# Designing a minibinder for a Eubacteriales cupin domain protein

A surface that mixes oily side chains with charged ones poses a chemical problem: a binder must cover the nonpolar parts without stranding polar groups away from water. The site on this cupin domain protein from Eubacteriales is such a surface, with methionine, proline and tyrosine among acidic and other polar residues on strands and loops. All structures and binding changes described here come from computer predictions, not from experiments.

Target sequence: MYYVATLENSPWVKTPPPNERILRCLISPELDPTNHDIACGMTELQPGCTSDFRAHDEGEMFICIAGKGHVRVGDDMVEMHPISVVYVPKNTLHQIYSDMDDTFTLLWVLTPPFGGDRMVLEMAKQKDQ

Starting binder sequence: DRRLERKLELLEQRMEEIAEELKEMVNSNLTAEEYEEVKEWILQYIGNFAFFIYFMAKEDGIDLSKLLKRFSKRFEAYGELLEEVDEKIAEQ

The predicted pose of the binder on its target:
């Protein structure tokens, strides 16, 4: 048994100002109950947009698949281009910055699950109503 | 450098576009609670733009004071928006 996520079958939401972005949940135990281990999603930032600056108790891996940008990790900035990968340990402040050129697209992988994946799924349910 | 200059022009455009969107919101008929929320958005945008400019100066080896002077009118527009929001809140 396995689970396949596509852009077409994955819930998504457009977040409000000031951290406008498209968040999409691809892999989650909430979408595939045989999965107990991991969450994966996608973030699209338009040029010049950012996420909030936050920490959480999940470790998070960011994979750049399109565009250019940076992942701020504490006081450092990690340049991202396709394919760049950075792992941010749990409880580490981080923020995503799109460069000014193109849409910056990252995959994010969370371990353990039930953080960002659940948040996106809950927001997507509200969007449908 | 043409790439750097293009990035700076795009950032100026982004700041300007957001300021126009915020001005439209401020001029709409919002509640006091909604105006307080817009105020928090303006403050967050200011912080995010300021940090992005600081980082560009640091990473690209640009004189920070030169960049701050370049963006000063853009930040002035956000200051004016904060004044307008405070006036709207006071009118409630």
């Amino acid at each position: 048994m396995y689970y396949v996520a596509t852009l077409e079958n994955s819930p998504w939401v457009k977040t409000p100002p000031p951290n406008e972005r498209i968040l999409r949940c691809l892999i989650s135990p909430e979408l595939d109950p045989t999965n107990h281990d991991i969450a994966c999603g996608m973030t699209e930032l338009q040029p010049g947009c950012t996420s909030d600056f936050r920490a959480h108790d999940e470790g998070e891996m960011f994979i750049c698949i399109a565009g250019k940008g940076h992942v701020r990790v504490g006081d450092d900035m990690v340049e991202m281009h396709p394919i760049s990968v950075v792992y941010v340990p749990k409880n580490t402040l981080h923020q995503i910055y799109s460069d000014m050129d193109d849409t910056f697209t990252l995959l994010w992988v969370l371990t353990p699950p039930f953080g960002g994946d659940r948040m996106v799924l809950e927001m997507a349910k509200q969007k449908d109503q | 450098d043409r790439r750097l200059e293009r990035k700076l022009e795009l950032l100026e455009q982004r700041m300007e576009e957001i300021a126009e969107e915020l001005k439209e919101m401020v001029n709409s008929n919002l509640t006091a609670e909604e105006y307080e929320e817009v105020k928090e958005w303006i403050l967050q945008y200011i912080g995010n733009f300021a940090f992005f400019i600081y980082f560009m100066a640091k990473e690209d080896g640009i004189d920070l004071s030169k960049l701050l002077k370049r963006f000063s009118k853009r930040f002035e527009a956000y200051g004016e928006l904060l004044e307008e929001v405070d006036e709207k809140i006071a009118e409630q």

The starting design, a helical minibinder of 92 residues, cannot be placed on the target with confidence. Each mutant is made from the best design so far and compared with it.

## F52I

The binder's F52 lies in helix 2, and its contacts are unknown while the pose is uncertain. Replacing it with isoleucine leaves predicted affinity about the same. I52 rests against the target's Y97, but that contact brings no clear advantage, and the mutation is dropped.

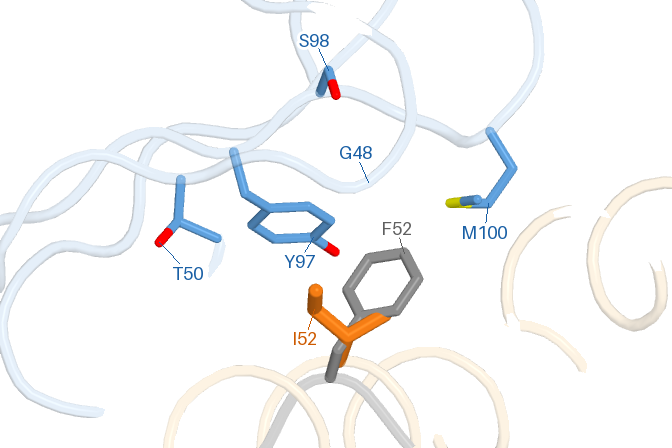
F52I near target T50, Y97 and M100, with the old side chain gray, the new one orange and target residues blue. Here and below, any dashes link polar atoms that lie close in one sampled model; some don't hold up in repeat predictions, and the text doesn't count them.

## Y45L and F51L

Two other aromatic residues of helix 2, also without assignable contacts, become leucine. Predicted affinity decreases, and the pose remains unresolved. Losing broad ring surfaces may hurt, though the two effects cannot be separated. Both rings stay.

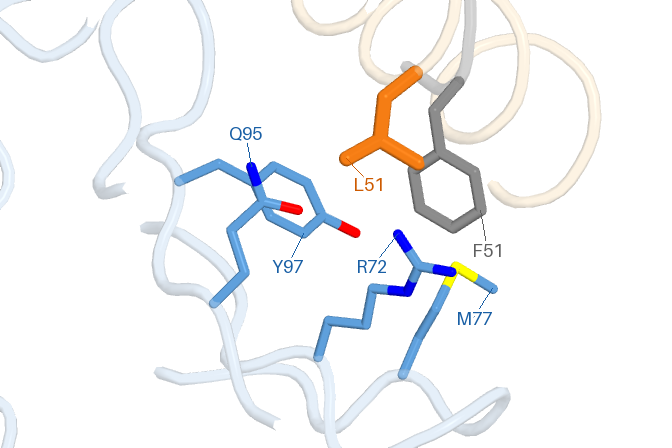
F51L with target R72, M77, Q95 and Y97.

## F52Y

This mutation adds a hydroxyl to F52, which still has no known partner. Predicted affinity increases, and the mutant becomes the best design so far. Y52 lies against the target's Y97 and M100. Since neither phenylalanine nor isoleucine does as well, the position may favor a ring with a polar tip, though no hydrogen bond appears here at this stage.

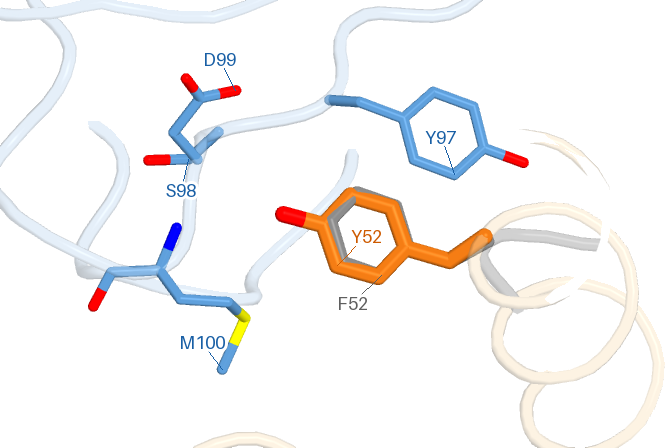
F52Y beside target Y97, S98, D99 and M100.

## Q44H and N48D

In helix 2, Q44 touches the target's P18, while N48 hydrogen-bonds to target T50 and Q95. Changing them to histidine and aspartate decreases predicted affinity. The pose becomes unreliable, and the pair is discarded. Aspartate lacks asparagine's hydrogen-bond donor and brings a negative charge to an acidic site, a plausible cause, although the histidine may also contribute.

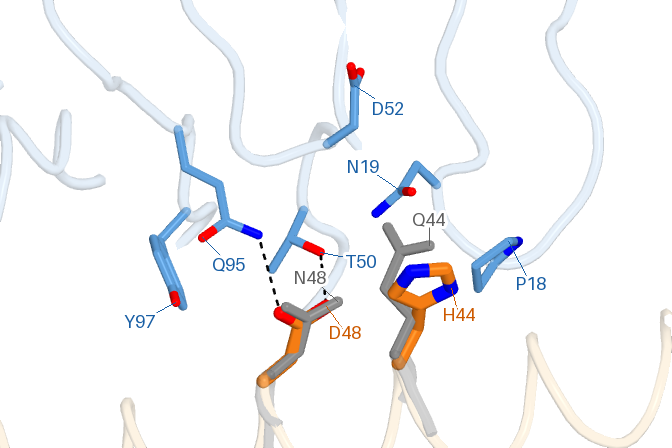
N48D and Q44H near target P18, T50, D52 and Q95.

## K7M, R14T and F55N

In helix 1, K7 leans on the target's M100 and R14 forms a salt bridge with target E20. F55, in helix 2, covers target H70 and M77. With all three mutated, predicted affinity decreases sharply and no dependable pose remains. The mutant gives up both positive charge and a large nonpolar side chain, so the cause is ambiguous. It is set aside.

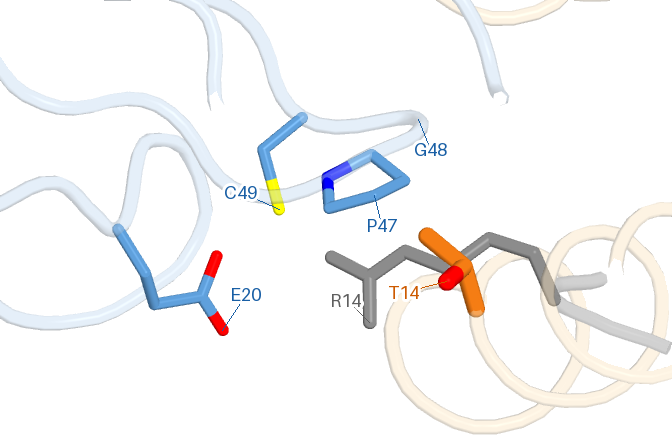
R14T with target E20, P47, G48 and C49.

## Y45L, Y52L and F55L

Three rings on helix 2 become leucines. Y45 touches the target's P18 and hydrogen-bonds to its E20, Y52 meets target Y97 and M100, and F55 meets target H70 and M77. The result is a decrease in predicted affinity, with no trustworthy placement, and none of the mutations is kept. Leucine preserves nonpolar character but probably cannot reproduce the shape of all these contacts.

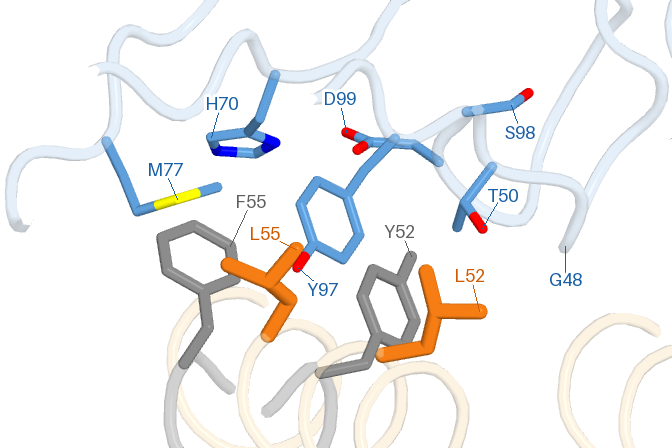
Y52L and F55L near target T50, H70, M77 and Y97.

## R14F

Phenylalanine replaces the helix 1 arginine that pairs with the target's E20. Predicted affinity is essentially unchanged, so R14 stays. F14 settles against target G48 and C49, and the binder's F51 picks up target D75. The new packing may offset the lost salt bridge, which suggests that losing this bridge alone does not explain the earlier result with R14T.

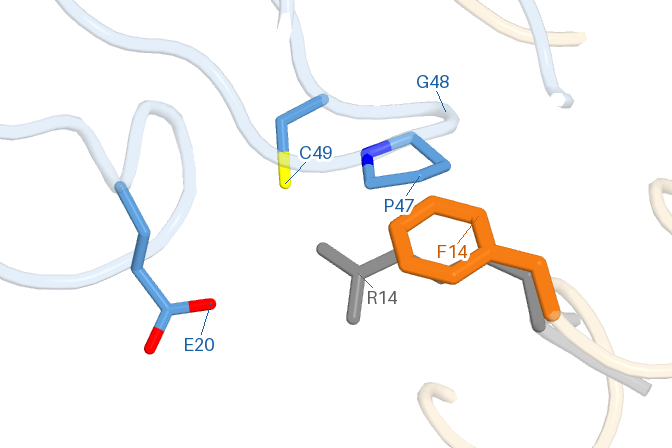
R14F beside target E20, G48 and C49.

## D1N, E20D and Y54K

These binder residues sit at the N-terminus, in helix 1 and in helix 2, respectively, and none steadily touches the target. Predicted affinity increases, and all three mutations are carried forward. The new residues make no lasting contacts either. F51 gains target D75, but it also does so with R14F, without net benefit, so the contacts do not explain the result. A more positive overall charge might suit this acidic site.

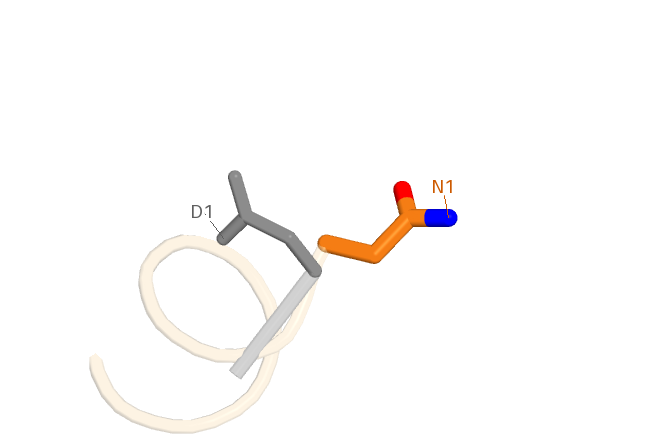
D1N, with no target residue close enough to be drawn.

## F55I, M56F and K58R

Along helix 2, F55 lies on the target's H70 and M77, while M56 and K58 have no regular partners. Mutating all three produces a large increase in predicted affinity and gives the new best design so far.

I55 retains H70 and M77 and adds target Y97. F56 reaches target M100, and R58 both lies against M77 and hydrogen-bonds to its backbone. Elsewhere, the binder's L10 meets target D101, while Y52 gains packing on target G48 and a hydrogen bond to the backbone of target C49. The helix seems to seat more closely, perhaps because bulk shifts from position 55 to 56, but no single mutation can be credited.

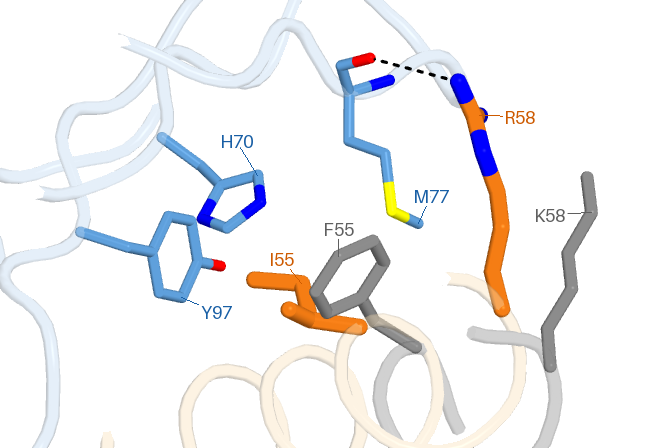
F55I and K58R with target H70, M77 and Y97.

## Y45I

The binder's Y45, which rests on the target's P18, is changed alone to isoleucine. Predicted affinity decreases steeply, and tyrosine is retained. I45 still touches P18, but binder Q44 loses that proline and R14 loses a hydrogen bond to the backbone of target G48. Aromatic faces stack well on proline rings, and the branched replacement probably supports this end of the interface less well. The earlier mutants containing Y45L fit that reading.

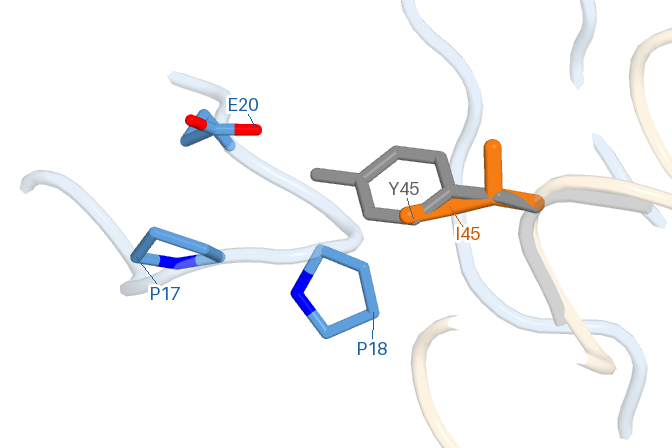
Y45I near target P17, P18 and E20.

## I55Y and R58D

I55 contacts the target's H70, M77 and Y97, and R58 holds M77 through packing and a backbone hydrogen bond. Tyrosine and aspartate in their places decrease predicted affinity greatly, so neither is adopted.

Y55 keeps H70 and M77, even hydrogen-bonding to H70, but loses Y97. D58 makes no sustained contact. The like-charge approach between binder E59 and target E79 disappears, evidently without compensating. The ring may be too bulky, and aspartate has neither arginine's reach nor its hydrogen-bond donors.

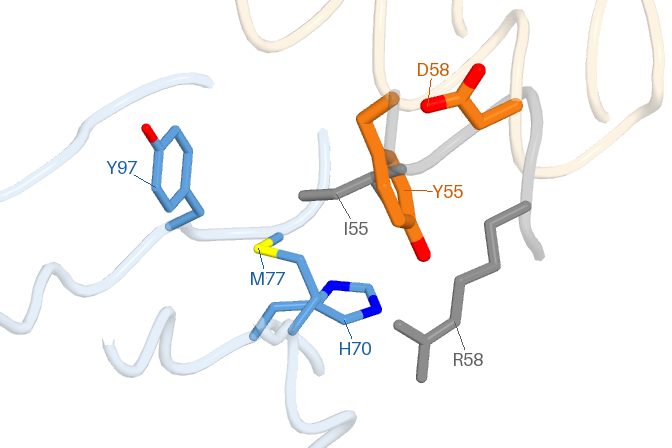
I55Y and R58D beside target H70, M77 and Y97.

## Y45K, I55P and E59Y

These mutations replace Y45 on the target's P18, I55 on target H70, M77 and Y97, and E59 near the similarly charged target E79. Predicted affinity shows a large decrease, and the mutant is abandoned with its pose undefined. Lysine removes the ring at 45, while proline probably distorts helix 2. Any benefit from removing the charge at 59 would be hidden.

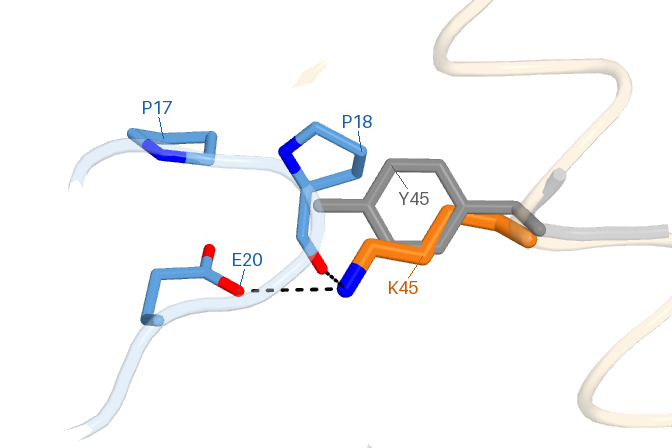
Y45K with target P17, P18 and E20.

## K7N and K73P

The binder's K7 now forms a salt bridge with the target's D99 and touches its D101, but also approaches the positive target K68. K73, in helix 3, has no consistent target contact. With asparagine and proline at these positions, predicted affinity increases, and both are kept.

N7 only grazes target M100, P73 stays out of the interface, and Y52 gains packing on target S98. Relief of repulsion from K68 may outweigh the lost salt bridge, or the proline may adjust the fold.

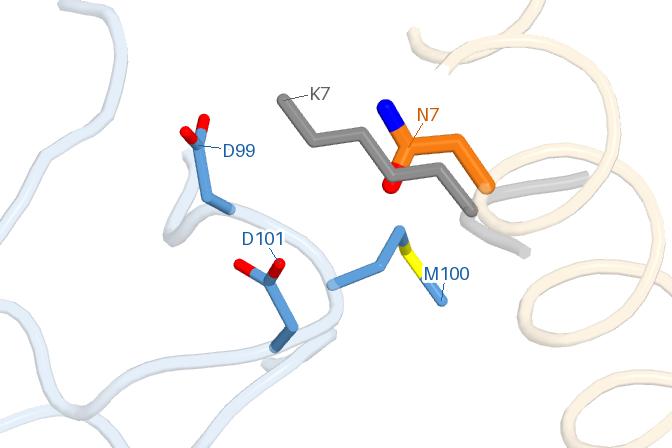
K7N near target D99, M100 and D101.

## N29G, A50K and K66E

These binder positions lie in a loop, helix 2 and helix 3, all without persistent target contacts. Predicted affinity holds about level. The replacements also stay clear of the target, which likely explains the indifference, and they are not carried forward.

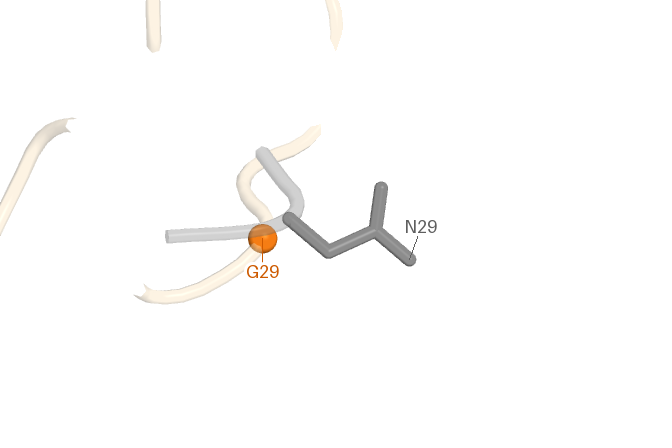
N29G, with no target residue near enough to show.

## S65D and K66E

S65 and K66 are neighbors in helix 3, and neither engages the target. Making both acidic has little effect on predicted affinity, and the best design so far stands. Neither new side chain finds a partner, suggesting that charge matters little at this spot.

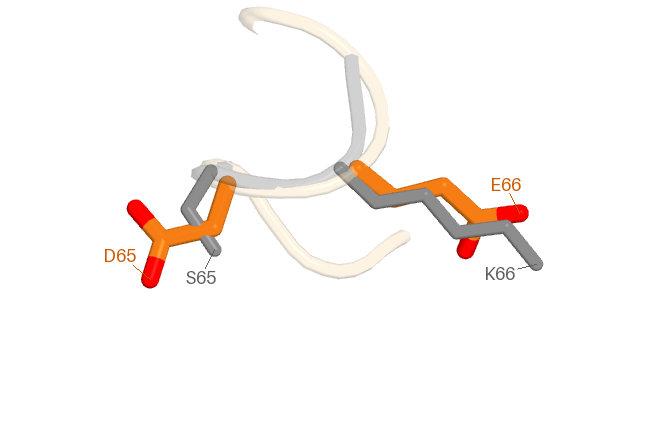
S65D and K66E, with no target residue in drawing range.

## Q13E and F51Y

Q13, in helix 1, makes no steady target contact, whereas F51 fits against the target's R72, M77 and Y97. The double mutant decreases predicted affinity and is not kept. E13 remains without a partner. Y51 preserves the ring's contacts and adds a hydrogen bond to the backbone of target D76, but binder F56 loses target M100. The hydroxyl may shift the helix, although the added negative charge could also be responsible.

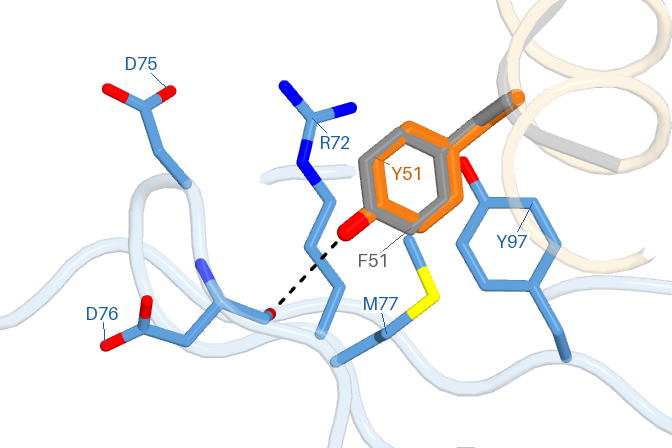
F51Y with target R72, D76, M77 and Y97.

## The resulting design

The best design overall carries D1N, K7N, E20D, F52Y, Y54K, F55I, M56F, K58R and K73P. Its predicted affinity is far above that of the start, and its interface is modelled with confidence.

Final binder sequence: NRRLERNLELLEQRMEEIADELKEMVNSNLTAEEYEEVKEWILQYIGNFAFYIKIFAREDGIDLSKLLKRFSPRFEAYGELLEEVDEKIAEQ

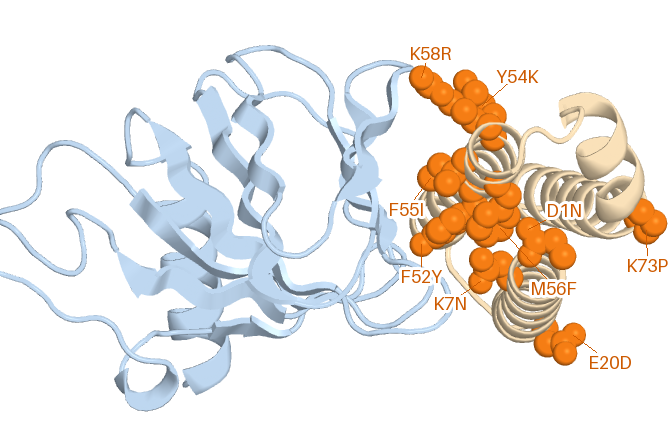
The final complex, with the target pale blue, the binder pale orange and side chains that differ from the start as orange spheres.

## What this target wants from a binder

The predictions favor a helix that lays nonpolar side chains across the target's M77, Y97 and M100 and extends to its P18. The clearest individual preferences are for tyrosine at binder positions 45 and 52. Y45 covers P18, flanked by W41 and Q44. Y52 spans target G48, T50, Y97, S98 and M100 and hydrogen-bonds to the backbone of C49 and S98.

Evidence from combined mutations supports phenylalanine at binder position 51, compact isoleucine at 55, phenylalanine at 56 and arginine at 58. It also supports a neutral amide at 48, facing target T50 and Q95. From helix 1, L10, L11 and R14 help cover target M100, although position 14 also tolerates phenylalanine. Binder R3 pairs with target D99 and D101. Like charges remain between R3 and target K68, and between binder E59 and target E79, though E59 also hydrogen-bonds to target H70.

The predictions argue against removing the ring at 45 and, less directly, against aspartate at 48 or 58 and proline within helix 2. They also caution against trading packing for an extra hydrogen bond: the mutants with tyrosine at 51 or 55 each gain such a bond, yet lose a nonpolar contact and decrease in predicted affinity.